The target was a DUF982 domain-containing protein from Ensifer.

Target sequence: MVESWNKCVIISLPELDGAQIVWTPNKATVLLGENWPAASGVAYFDAVDKCSDAMVGTYPWEQVRVAFIAAIAEAKVTRLR

Starting antibody Fv, numbered sequentially along each chain: VH: EVKLEESGGGLVQPGGSMKLSCAASGFTLSSYEINWVRQSPEKGLEWVAEINKGGNSEAIYYAESVKERFTILRDDSKSSVYLQMNSLRAEDTGIYYCSRDIAEIDGKPAIAFDVWGAGTTVTVSS VL: DIQMTQSPTSLSASVGETVTITCRTSENIYKLLTWYQQKQGKSPQVLVYNSNNLADGVPSRFSGSGSGTQYSLKINSLQPEDFGTYYCQHIKKDSTTFGGGTKLEIK

All structures and binding effects here were computed, and are at best plausible estimates rather than measurements.

Swapping light Lys92 to His was predicted to be helpful, and this variant became the incumbent. In CDR-L3, the lysine had grazed target Leu80 and Arg81, whereas histidine grazed only Leu80. Neighboring light Lys93 lost its contact with target Arg81 and its proximity to like-charged Arg79. Less positive charge probably suited this basic tail.

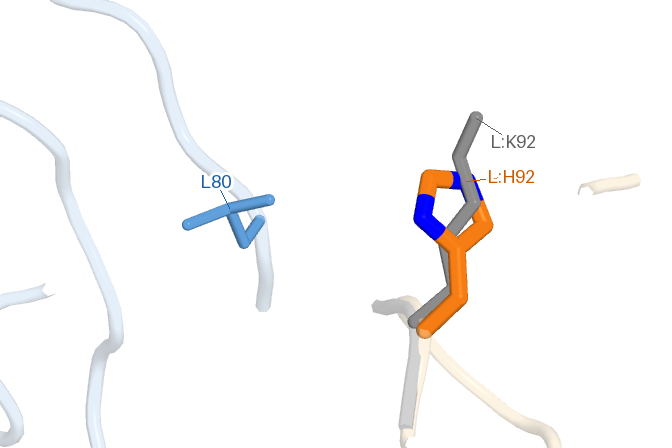
Light Lys92 to His beside target Leu80, with the old side chain gray, the new one orange and target residues blue. Here and below, any dashes link polar atoms that lie close in one sampled model; the text goes by what most predictions agree on, which may be fewer bonds.

Heavy Glu33 to Met with heavy Asn56 to Ser was disfavored by the calculation. Methionine lay against target Trp23, as glutamate had, and position 56 made no lasting contact either way. Heavy Ile111 lost target Ile10 and light Tyr30 lost its packing against target Ala19, thinning the hydrophobic contact.

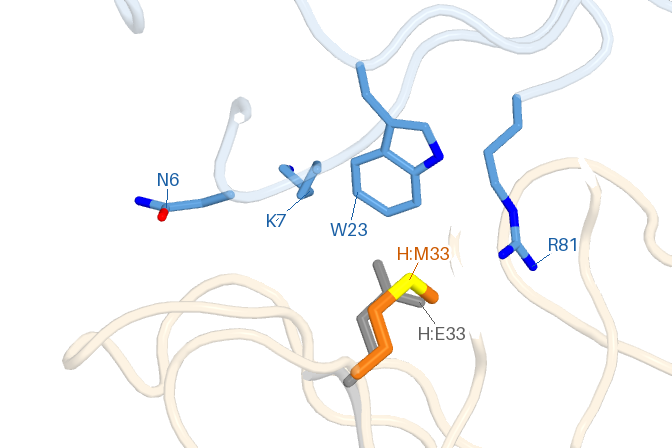
Heavy Glu33 to Met near target Asn6, Lys7, Trp23 and Arg81.

With heavy Glu33 to Met alone, the modelled interface also deteriorated. This CDR-H1 position traded target Trp23 for Lys7, and light Tyr30 again lost its packing against target Ala19. In this background, the new contact apparently did not repay those losses.

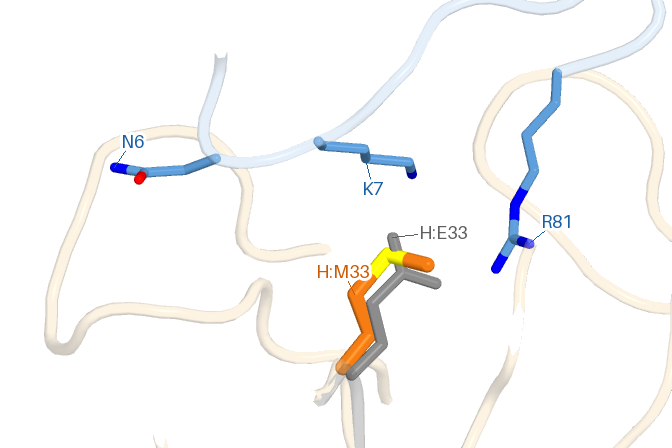
Heavy Glu33 to Met near target Asn6, Lys7 and Arg81, with the old binder overlaid on the new pose.

The calculation disfavored heavy Ser31 to Glu paired with heavy Pro109 to Leu. Position 31 stayed clear of the target, while leucine in CDR-H3 reached target Ile10 as well as proline's partner, Ile21. The pose shifted, and the salt bridge to target Arg81 passed from heavy Glu50 to heavy Asp101. Heavy Ala103 lost target Trp23 and heavy Ile111 lost target Ile10, so leucine may merely have displaced existing packing.

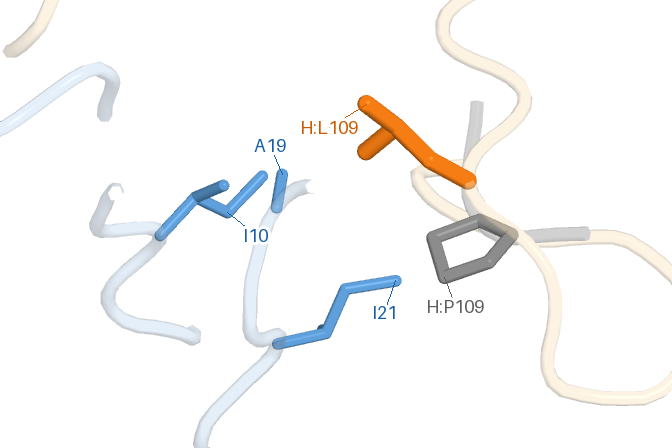
Heavy Pro109 to Leu near target Ile10, Ala19 and Ile21, with the old binder overlaid on the new pose.

Combining heavy Gly54 to Arg, light Lys93 to Pro and light Thr96 to Trp was predicted to be harmful. Arginine rested against target Asn6, which glycine had only brushed, and tryptophan just reached target Arg81. Proline, which has no amide hydrogen, kept lysine's backbone hydrogen bond to target Arg81 but lost the one to Leu80, a possible cost in this pose.

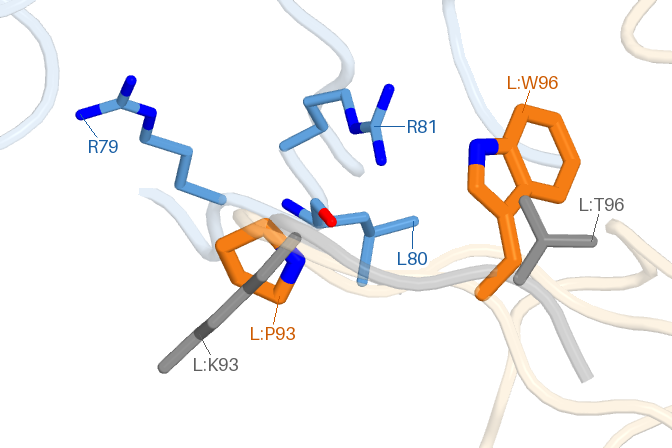
Light Lys93 to Pro and Thr96 to Trp near target Arg79, Leu80 and Arg81.

A variant carrying heavy Gly54 to Thr, heavy Glu58 to Asp and light His92 to Leu was likewise disfavored. Leucine met target Leu80 more fully than histidine had, while the heavy swaps added no contact. Packing lost elsewhere, on target Lys7, Ile10 and Trp23, may have outweighed that gain.

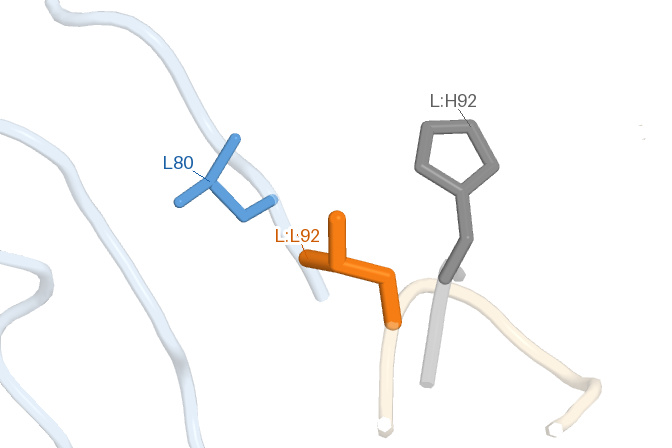
Light His92 to Leu beside target Leu80.

Heavy Asn56 to Ser with light Lys93 to Pro made the modelled interface deteriorate. Position 56 remained out of contact. Proline lay against target Leu80 and Arg81 but gave up lysine's backbone hydrogen bonds to them, which packing alone perhaps could not replace.

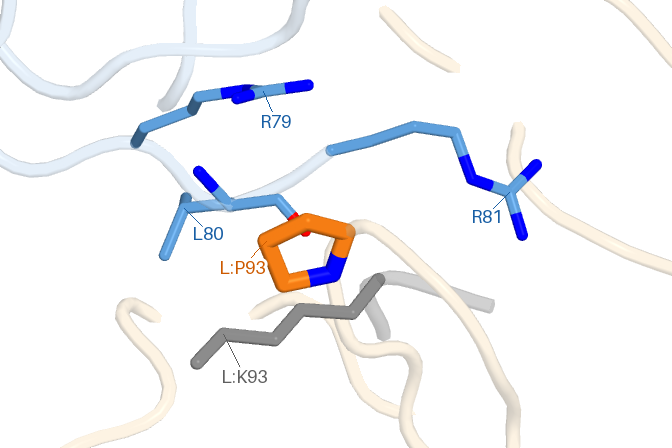
Light Lys93 to Pro near target Arg79, Leu80 and Arg81.

Heavy Ala103 to Arg together with light Lys31 to Ala was predicted to be very harmful, and no reliable pose emerged. Heavy Ala103 had sat against target Trp23, and light Lys31 had formed a salt bridge with target Asp17. Crowding by arginine or loss of the ion pair could have been responsible.

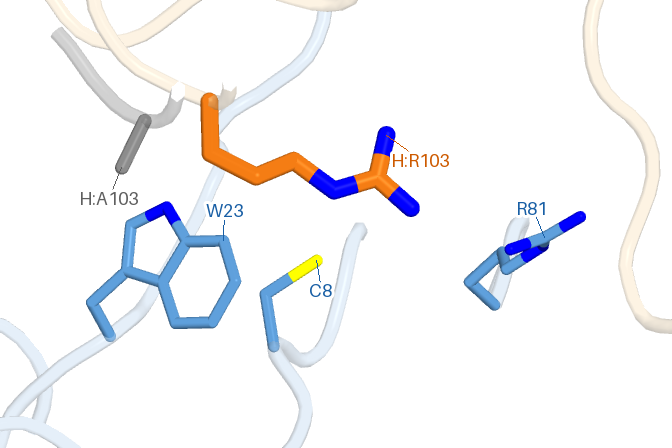
Heavy Ala103 to Arg near target Cys8, Trp23 and Arg81.

Joining heavy Glu33 to Met, heavy Gly54 to Arg and light Lys93 to Pro was favored by the calculation, giving a new incumbent. In a shifted pose, methionine left target Trp23 for Lys7 and arginine settled against target Asn6. Proline exchanged the earlier backbone bonds for one to target Lys7 and lay along Arg79, Leu80 and Arg81. Heavy Asp101 gained a salt bridge to target Arg81, although light Tyr30 let go of target Ala19. Each swap had appeared in a losing variant, so the benefit seemed to depend on the combination.

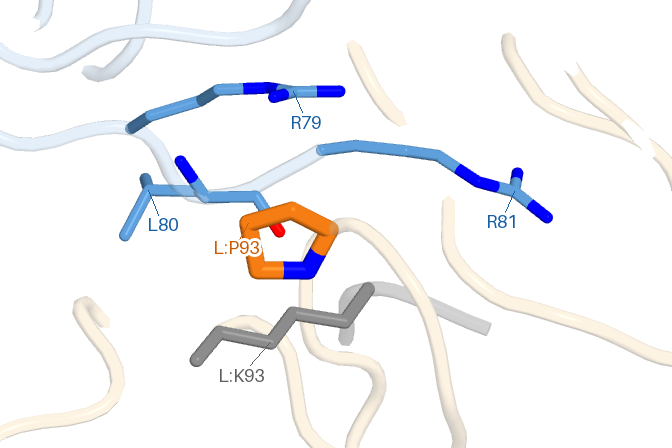
Light Lys93 to Pro alongside target Arg79, Leu80 and Arg81.

The modelled interface improved with heavy Ala112 to Leu and light Ile91 to Pro, and both were carried forward. Position 112 had no lasting target contact, and proline met target Arg81 as isoleucine had. Light Pro93 actually lost packing on target Leu80 and Arg81, so the contacts did not explain the gain.

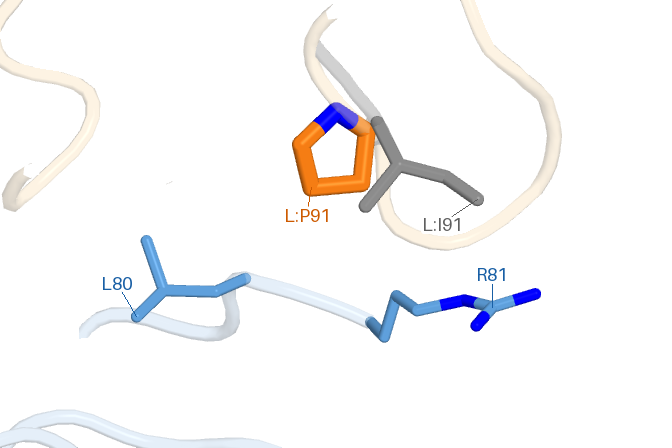
Light Ile91 to Pro near target Leu80 and Arg81.

Heavy Ser30 to Phe, Arg54 to Leu and Glu104 to Met together were strongly disfavored, leaving the pose uncertain. Heavy Ser30 had been out of contact, but heavy Arg54 had touched target Asn6, and heavy Glu104 had lain across target Ile21 and Trp23, hydrogen bonding to the latter. Greasier side chains presumably replaced these polar partners poorly.

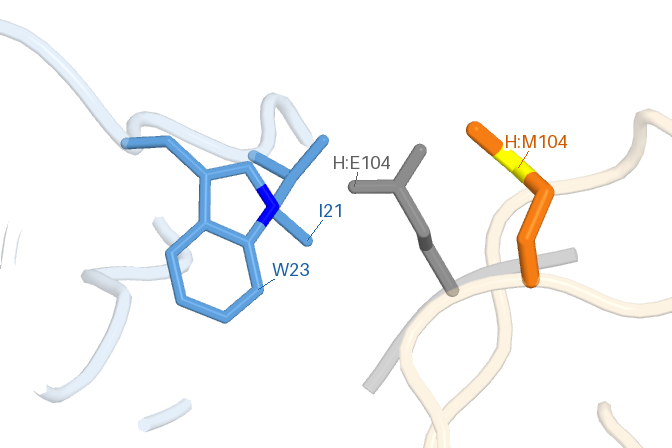
Heavy Glu104 to Met near target Ile21 and Trp23, with the variant overlaid on the earlier design's pose.

Heavy Asn52 to Asp, heavy Glu104 to Leu and light Tyr30 to Leu were jointly predicted to be very harmful, again without a dependable pose. Heavy Asn52 had contacted target Asn6, and light Tyr30 had covered target Ser12 and Leu80. Leucine could not supply heavy Glu104's hydrogen bond to target Trp23, a plausible cause, though no variant isolated it.

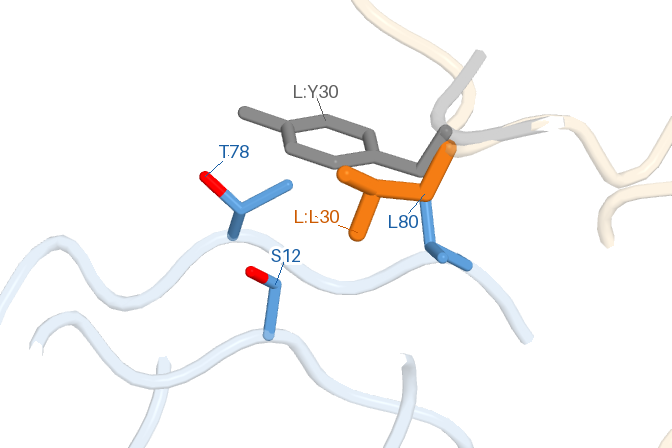
Light Tyr30 to Leu near target Ser12, Thr78 and Leu80.

Heavy Asn56 to Ser with light Thr96 to Trp was predicted to be helpful and became the incumbent. Asparagine had by now been hydrogen bonded to target Glu62, whereas serine only skimmed target Asn6 and Glu62. Tryptophan brushed target Arg81, where threonine had made no contact. The gain may have been indirect: heavy Ile111 picked up target Ile10 and Arg81, and light Pro93 regained Arg81, although heavy Glu50 lost its salt bridge to that arginine.

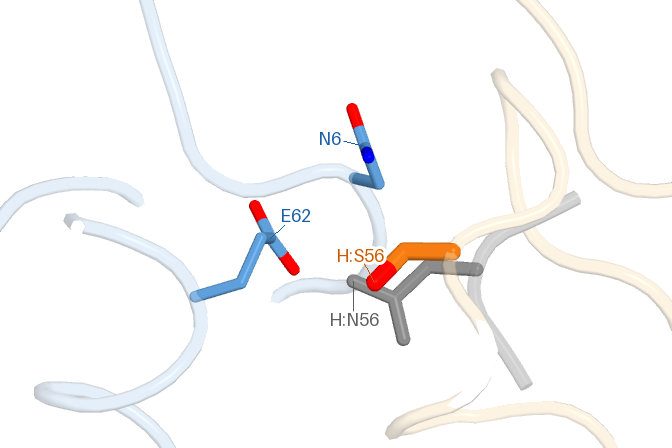
Heavy Asn56 to Ser near target Asn6 and Glu62.

With heavy Met33 to Glu and light Pro93 to Leu, the modelled interface deteriorated sharply. Glutamate only skirted target Lys7, against which methionine had packed. Leucine restored backbone bonds to target Leu80 and Arg81 but lost proline's bond to Lys7. As the pose shifted, heavy Lys53 lost its backbone bond to target Asn6 and heavy Glu58 left target Val66, suggesting that the replaced pair had helped seat CDR-H2.

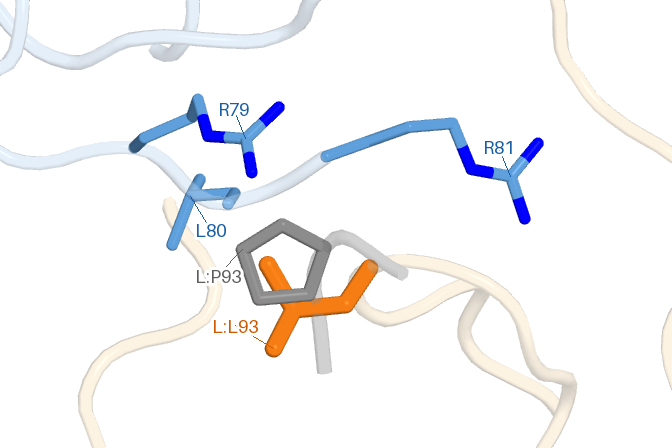
Light Pro93 to Leu near target Arg79, Leu80 and Arg81.

The calculation strongly disfavored heavy Asp101 to Glu with light Tyr30 to His. The longer acid kept the salt bridge to target Arg81, and histidine contacted target Leu80 instead of tyrosine's Thr78. Other contacts were gained, so the size of the setback went unexplained.

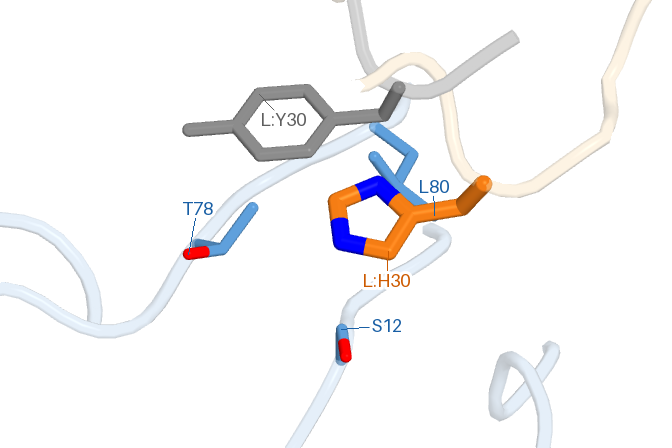
Light Tyr30 to His near target Ser12, Thr78 and Leu80.

The best design carried heavy Met33, Arg54, Ser56 and Leu112 with light Pro91, His92, Pro93 and Trp96. It was predicted to be far better than the start, with a confidently modelled interface.

Final sequence: VH: EVKLEESGGGLVQPGGSMKLSCAASGFTLSSYMINWVRQSPEKGLEWVAEINKRGSSEAIYYAESVKERFTILRDDSKSSVYLQMNSLRAEDTGIYYCSRDIAEIDGKPAILFDVWGAGTTVTVSS VL: DIQMTQSPTSLSASVGETVTITCRTSENIYKLLTWYQQKQGKSPQVLVYNSNNLADGVPSRFSGSGSGTQYSLKINSLQPEDFGTYYCQHPHPDSWTFGGGTKLEIK

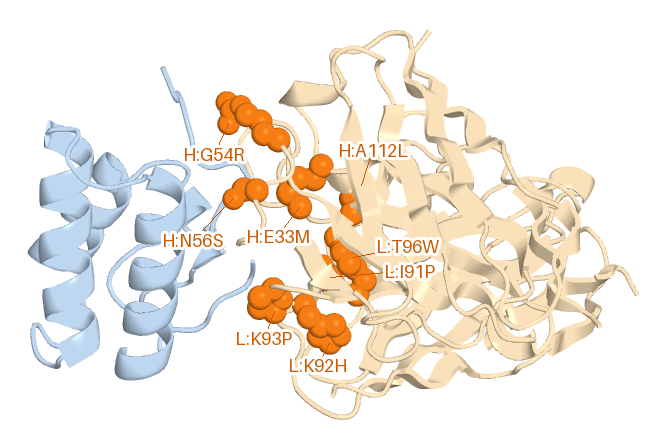
The final complex, with the target pale blue, the binder pale orange and side chains that differ from the start as orange spheres.

The predictions favored acids facing the target's basic residues: heavy Glu50 at Lys7, heavy Asp101 at Arg81, and light Asp94 at Lys7 and Arg79. They favored polar CDR-H2 residues around target Asn6 (heavy Asn52, Lys53 and Arg54) and Gln63 (heavy Glu58). Nonpolar heavy Pro109 and Ile111 with light Leu32 covered the patch formed by target Ile10, Ala19, Ile21 and Leu80. Heavy Met33 and light Pro93 suited target Lys7, but were favored only in combination with other swaps. The calculations argued against lysine at light 92 and, less certainly because those swaps came in groups, against making heavy Glu104 hydrophobic, replacing light Tyr30, or enlarging heavy Ala103 while removing light Lys31.